# Mutating a minibinder against a serralysin C-terminal domain-containing protein

The target is a peptidase M10 serralysin C-terminal domain-containing protein from Oscillatoriophycideae, or possibly one domain of it.

Target sequence: MTSGGNNTMTGGAGADQFWIASAEIPDSANIITDFFSGEDVIGIAGLGIGFDDLTITDGDLGAVISANGSDLAIVTNLSADLVANQDYFVFV

Starting binder sequence: SSNREILILSFRNMAEKVKKVDFSTMSKSRKIKLAEIIIPHMKYMIKIAKKEGFDDELKLLIDTLKELVEKIADDPDLQKQRKKLIELIAEAQ

This is the structural model for those sequences.
């Protein structure tokens, strides 16, 4: 584990956009520490996929968002059912 | 870092995000929507903190809820949500 929380995302106050992929699958899952379902959005860019291509499951740290067998992000301290809603995602 | 360290960071960052919410600048509908989001998120986090023995973070989450309840005490738009938050605090303690 690298020090300093590589790929750790904290949005802070207000509505945030958490971009968890840009043109390629990340080397390791991004870690989102403060996601509010329905207030914040999770962005996925340049993969040519939509919400139905995602697998969202419960993991040890929270909800795990995966595509094509690769983990894109972990939404910590939230269950998969609190995250698994297409309205919380933006695909470009 | 370990899974526990990541969860501790998450508890602290989420608590900070809740503490920074300023309802006084929001429309009625936005205030209600956000408060209704906060409730199940805090409930889930409290469940995890209790189950996995994050005693310091459990106290932090409960204190954060108490601060929120006080913050909205005089907001006529949020009294239903305030009641839900008070119930959540009682369940957590």

All structures and outcomes described here are computed predictions, not laboratory measurements.

## L34Y

What happens when tyrosine replaces L34, in the binder's second helix?

Prediction: Binding is essentially unchanged from the starting design. The leucine rests against target F36, and the tyrosine keeps that contact while also reaching target E39. There seems to be room for a ring but little to gain from one. The starting design remains the incumbent, the best so far and the basis for the next mutation.

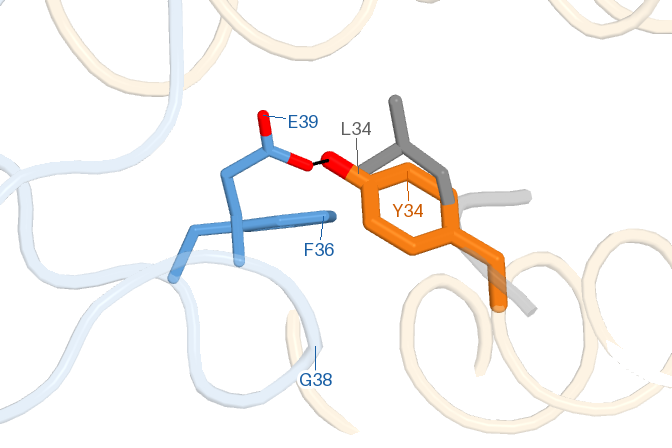
L34Y beside target F36, G38 and E39, with the old side chain in gray, the new one in orange and target residues in blue. Here and below, any dashes link polar atoms that lie close in one sampled model; the description keeps to bonds found in a majority of the models.

## I6V

Does it matter if I6, in the binder's first helix, is shortened to valine?

Prediction: Computed affinity holds about steady. Isoleucine touches target I31 and L61, whereas valine, one carbon smaller, keeps only L61. Binder L7 also loses a backbone hydrogen bond to target N77, while binder K17 gains a salt bridge to target D34. The I31 contact appears dispensable, but the incumbent stays.

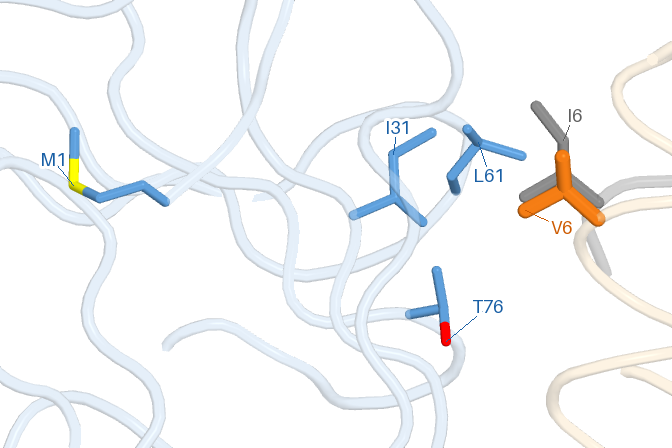
I6V with target M1, I31, L61 and T76.

## K17Y

How does the binder fare with tyrosine in place of K17, in the first helix?

Prediction: It is expected to bind far more weakly. The lysine forms salt bridges with target D16 and D40, hydrogen-bonds to the backbone of target G12 and D34, and lies against target F36. The tyrosine design cannot be placed reliably on the target. A neutral ring is probably a poor substitute for a positive charge among these carboxylates and backbone oxygens.

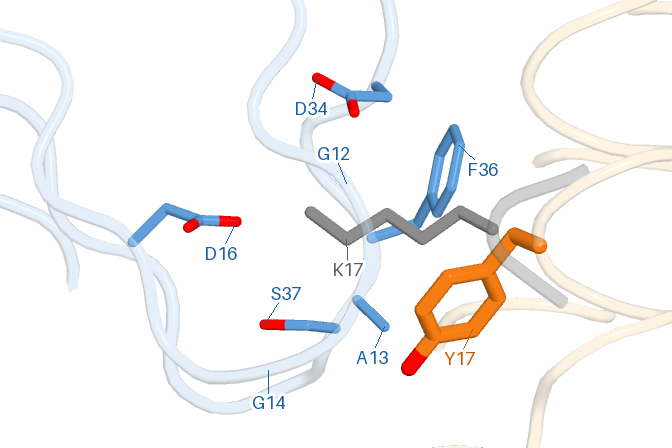
K17Y near target G12, D16, D34 and F36.

## I48N

What does a polar asparagine do in place of I48, in the second helix?

Prediction: Modelled binding is about the same. Isoleucine only grazes target N77, and asparagine makes a hydrogen bond to it, although binder L7 loses its backbone bond to the same residue. A new hydrogen bond need not pay, since polar groups give up bonds with water to form one. I48 is retained.

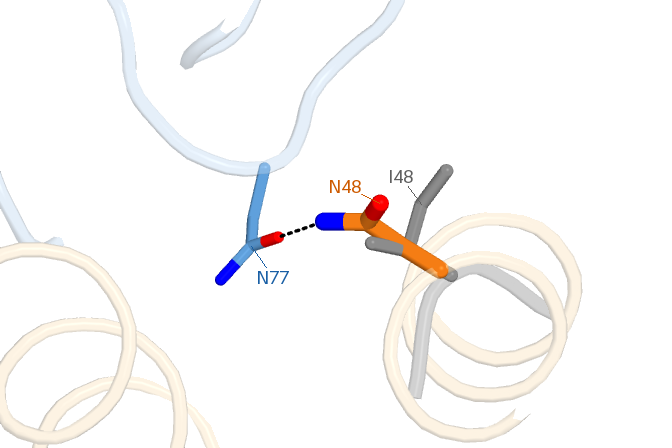
I48N next to target N77.

## H41S

What if H41, in the second helix, shrinks to serine?

Prediction: Expected affinity hardly moves. Histidine sits against target F36, S37 and L78 and hydrogen-bonds to S37, while serine merely brushes target L78 and L82. Binder K17 picks up a salt bridge to target D34. Either that offsets the loss or histidine contributes little in this design. The incumbent keeps H41.

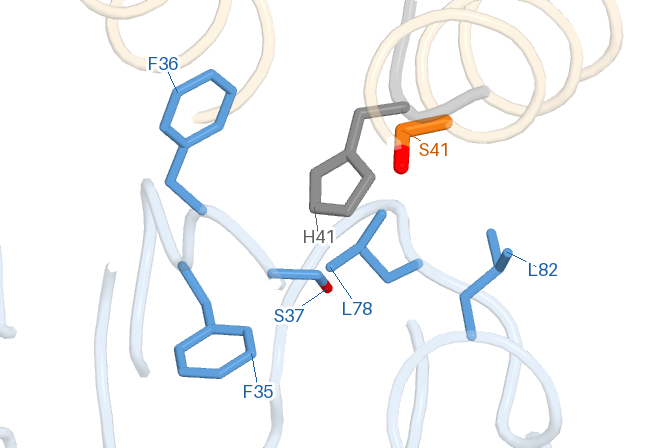
H41S among target F35, F36, S37, L78 and L82.

## L7V

How does exchanging L7 for valine, in the first helix, affect binding?

Prediction: Computed affinity falls. Leucine leans on target L61 and makes a backbone hydrogen bond to target N77. With valine, the arrangement of the complex is too uncertain to read contacts from. Valine is shorter and branches next to the backbone, so it may reach the target less well or suit the helix less.

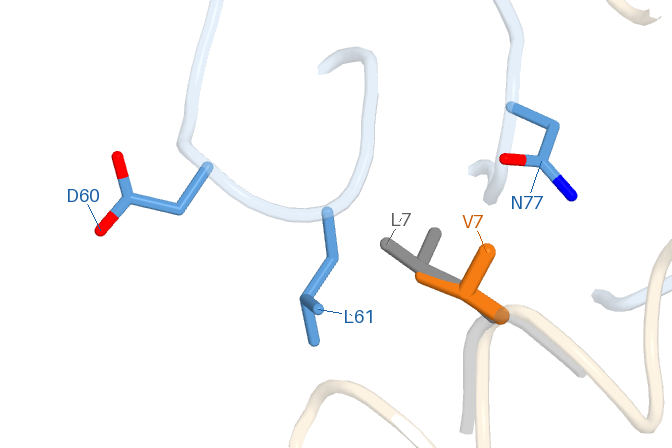
L7V alongside target D60, L61 and N77.

## F11S

What follows when F11, in the first helix, becomes serine?

Prediction: Binding is greatly reduced in the calculation. The phenylalanine ring lies against target N77, and no dependable binding position emerges for the serine design. That contact alone seems too modest to explain so large a loss. The ring may also support the binder's own packing, though this is only an inference.

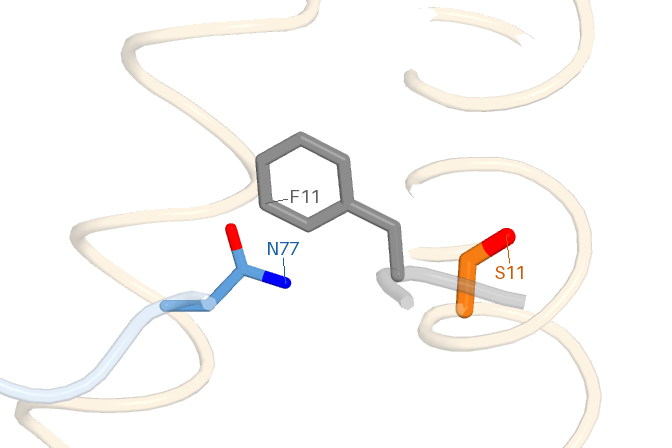
F11S and target N77.

## H41I

How does a hydrophobic isoleucine perform at binder position 41?

Prediction: This design is predicted to bind more weakly. Isoleucine's side chain cannot reproduce the histidine's hydrogen bond to target S37, and where the binder now sits is unclear. Serine gave up that bond without penalty, so the likelier problem is a branched, nonpolar group beside a partly polar surface.

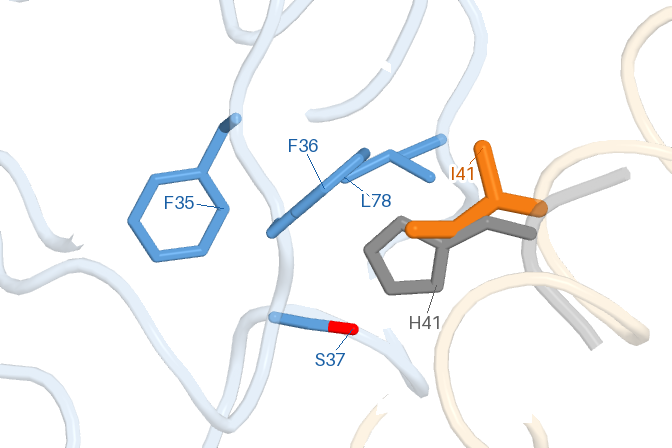
H41I facing target F35, F36, S37 and L78.

## H41W

What about the larger ring system of tryptophan at the same position?

Prediction: Modelled affinity drops. Tryptophan touches target F36, S37 and L78 as histidine does, but lacks the hydrogen bond to S37. Binder M14 also trades its contact with target F36 for one with L78, which suggests that the added bulk disturbs nearby packing. The starting design is still the incumbent.

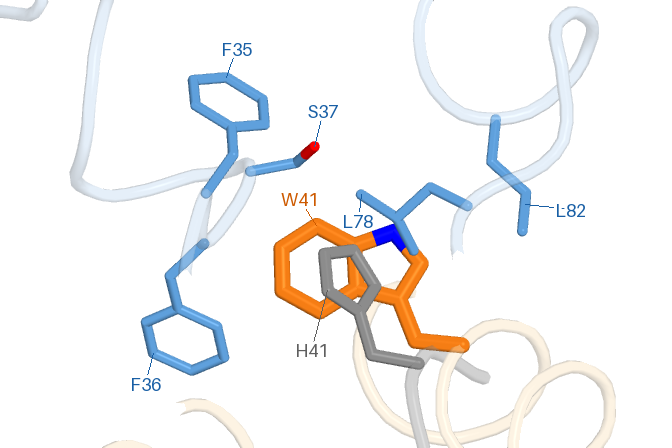
H41W with target F35, F36, S37, L78 and L82.

## L7K

What is the effect of a charged lysine in place of binder L7?

Prediction: The design is predicted to bind more tightly and becomes the incumbent, so L7K is carried forward. Lysine preserves the contact with target L61 and the backbone hydrogen bond to target N77. It adds packing against N77 and a hydrogen bond to the backbone of target D60. Its long carbon chain plausibly does leucine's job while its amine reaches a polar partner, a combination that valine cannot offer.

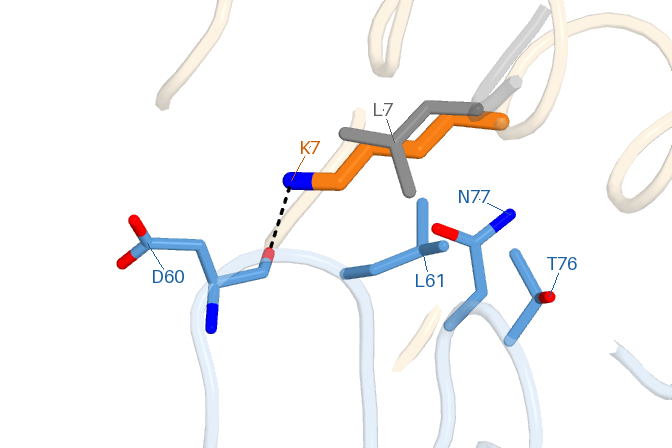
L7K beside target D60, L61, T76 and N77.

## F11H

With K7 in place, what happens if binder F11 becomes histidine?

Prediction: Computed binding is reduced. Unlike phenylalanine, histidine holds no stable contact with target N77 or any other target residue. Binder K7 and S10 also lose their hydrogen bonds to N77, though they gain interactions with target D60 and T76, respectively. Together with F11S, this suggests that a large nonpolar ring helps seat the first helix against N77.

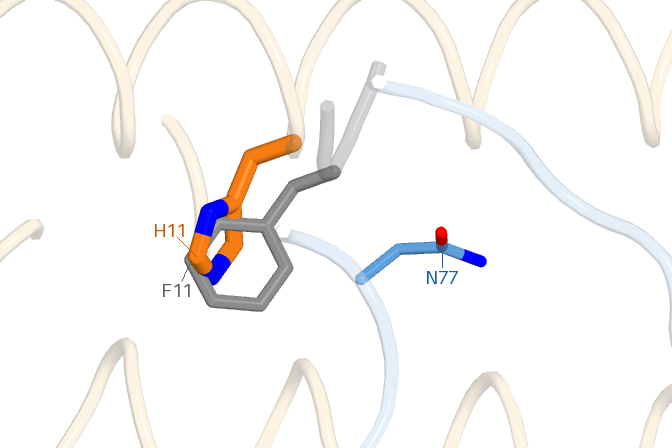
F11H next to target N77.

## Y44N

How does the design respond to asparagine in place of Y44, in the second helix?

Prediction: Its expected affinity falls. Tyrosine spreads across target N77, L78, S79 and L82. Asparagine still touches both leucines and hydrogen-bonds to the S79 backbone, but no longer lies against N77 or S79. Broad coverage by the ring appears to be worth more than the new bond.

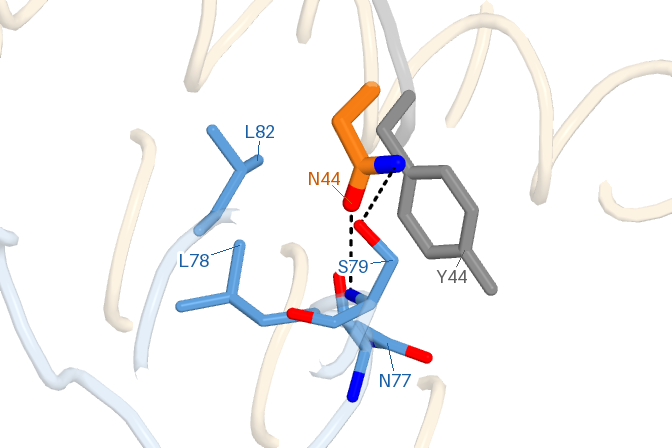
Y44N over target N77, L78, S79 and L82.

## I38W

Does enlarging I38 to tryptophan, in the second helix, make a difference?

Prediction: There is no appreciable change in computed binding. Both side chains meet target F36, and tryptophan adds a hydrogen bond to the backbone of target S37. As at binder position 34, the area around F36 seems to accept a larger aromatic group without rewarding it. The mutation is not kept.

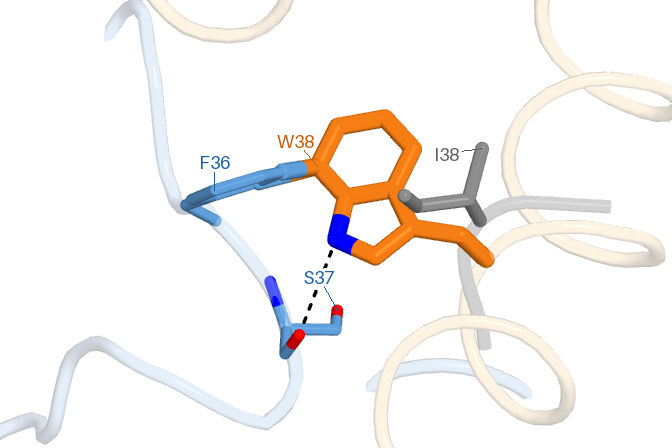
I38W near target F36 and S37.

## K17N

What happens when the shorter, neutral asparagine replaces binder K17?

Prediction: Modelled affinity falls sharply. In the incumbent, lysine makes salt bridges with target D16, D34 and D40 and bonds to the D34 backbone. The asparagine design yields no trustworthy complex. Tyrosine and asparagine can both form hydrogen bonds, so their shared outcome points to a need for positive charge on a long, flexible side chain.

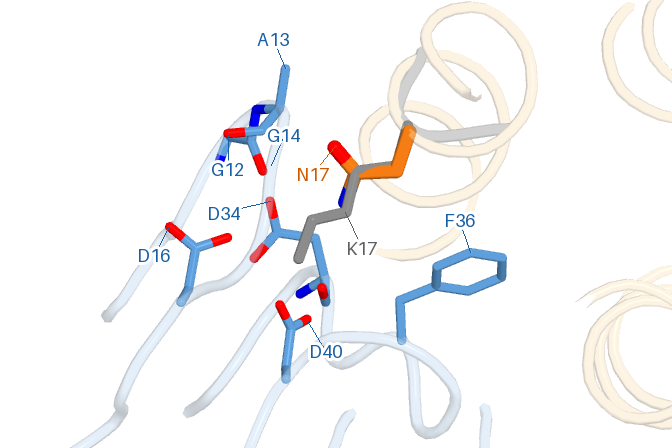
K17N laid onto the incumbent's pose, near target G12, D16, D34, F36 and D40.

## H41S in the L7K design

How does serine at binder position 41 fare now that K7 is present?

Prediction: Weaker binding is expected. Histidine hydrogen-bonds to target S37 and touches L78 and L82, whereas serine bonds to target N77 instead. Binder K7 loses its own hold on N77, despite gaining a salt bridge to target D60. The rearrangement around N77 may explain why a mutation that is neutral in the starting design carries a cost here.

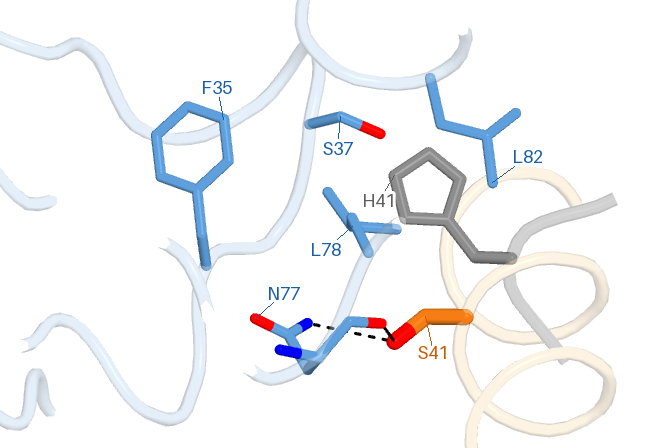
H41S with target F35, S37, N77, L78 and L82.

## H41E

What does a negatively charged glutamate do in place of binder H41?

Prediction: Computed affinity rises greatly, and this design, carrying L7K/H41E, becomes the incumbent. Glutamate keeps the hydrogen bond to target S37 and the contacts with target L78 and L82. It gains no new partner or salt bridge, so the contacts do not explain the size of the improvement. One possibility is that the carboxylate accepts a stronger hydrogen bond from S37 while the slender carbon chain fits along the leucines.

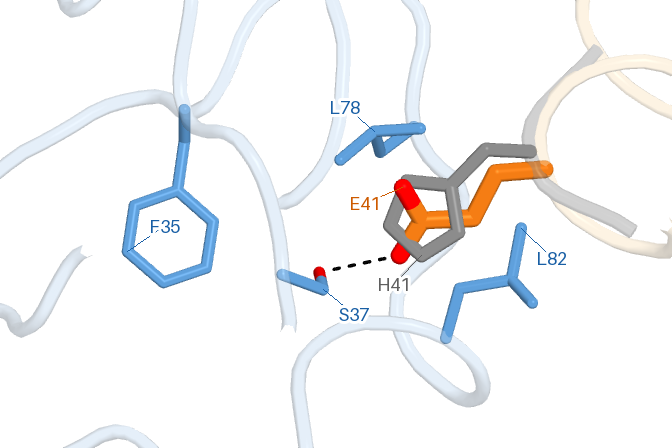
H41E among target F35, S37, L78 and L82.

## M42F

What if the neighbouring binder residue, M42, becomes phenylalanine?

Prediction: The design should bind about as tightly as the incumbent, by calculation. Neither side chain makes a lasting contact with the target. Some contacts shift elsewhere, with binder I37 meeting target F36 as binder V21 leaves it, but to no evident net effect. M42 stays.

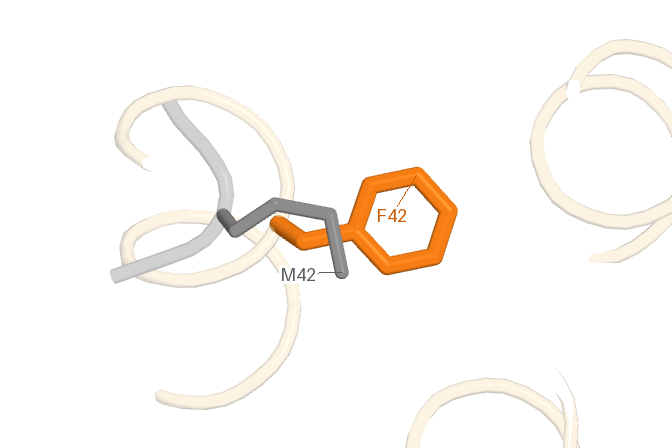
M42F, with no target residue close enough to be drawn.

## E41K

How does reversing the charge at binder position 41, from glutamate to lysine, affect the design?

Prediction: It is predicted to bind far more weakly. Lysine still hydrogen-bonds to target S37 and touches L78, and it bonds to the backbone of target L82. Packing against L82 is lost, however, both here and at binder P40. With so much retained, the contacts give only a partial explanation, and the site may prefer glutamate's charge or its ability to accept hydrogen bonds.

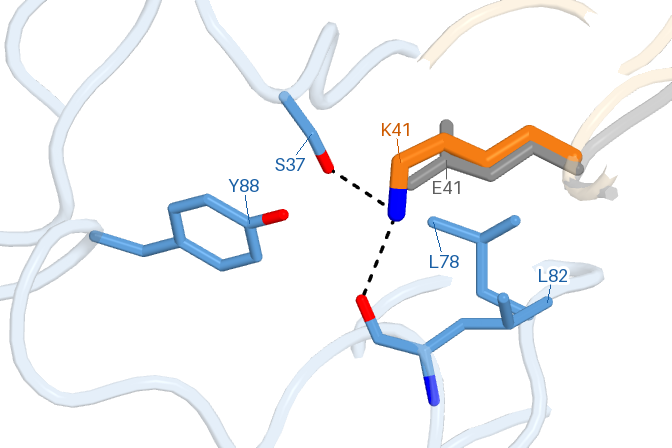
E41K beside target S37, L78, L82 and Y88.

## M45K

What comes of replacing M45, in the second helix, with lysine?

Prediction: Modelled binding is effectively unchanged. Methionine rests on target N77, while lysine hydrogen-bonds to that residue's backbone. Both side chains are long and flexible, and one kind of contact apparently substitutes for the other. The incumbent keeps M45.

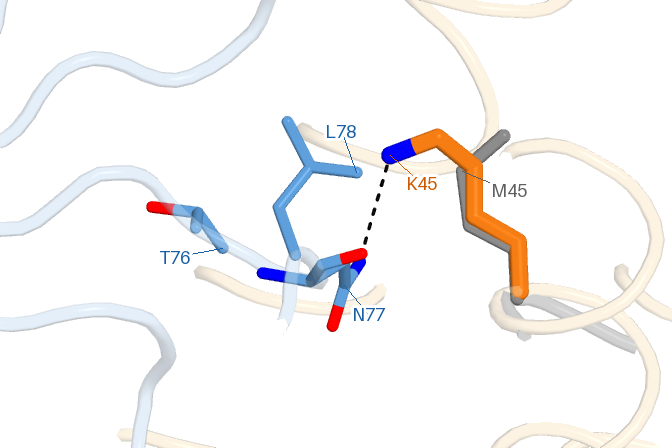
M45K near target T76, N77 and L78.

## The final design and what this target wants

The best design overall carries L7K/H41E and is predicted to bind far more tightly than the starting design.

Final binder sequence: SSNREIKILSFRNMAEKVKKVDFSTMSKSRKIKLAEIIIPEMKYMIKIAKKEGFDDELKLLIDTLKELVEKIADDPDLQKQRKKLIELIAEAQ

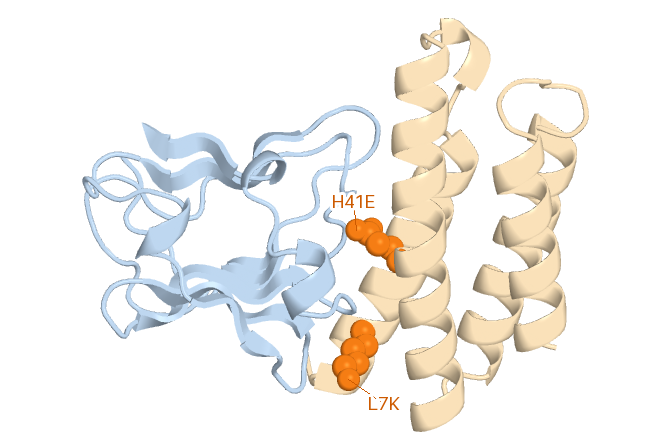
The whole final complex, with the target in pale blue, the binder in pale orange and the side chains changed by L7K/H41E as orange spheres.

On the binder's first helix, the predictions favor lysine at position 17, facing the acidic cluster of target D16, D34 and D40. They also favor phenylalanine at 11, against target N77, and a long side chain at 7, where lysine spans target L61 and reaches the D60 backbone.

On the second helix, they favor glutamate at 41, bonded to target S37 beside L78 and L82, and a broad ring such as tyrosine at 44. Binder M14, V18, L34 and I38 surround target F36 with nonpolar side chains, though enlarging the last two brings no predicted gain. Binder positions 6, 42, 45 and 48 each tolerate the one substitution tried.

The predictions argue against neutral replacements at 17, smaller polar residues at 11 or 44, and valine at 7. At 41, they disfavor isoleucine, tryptophan and lysine, and also serine once K7 is present. An added hydrogen bond is a poor guide by itself, since at positions 38, 44, 45 and 48 it does not raise predicted affinity.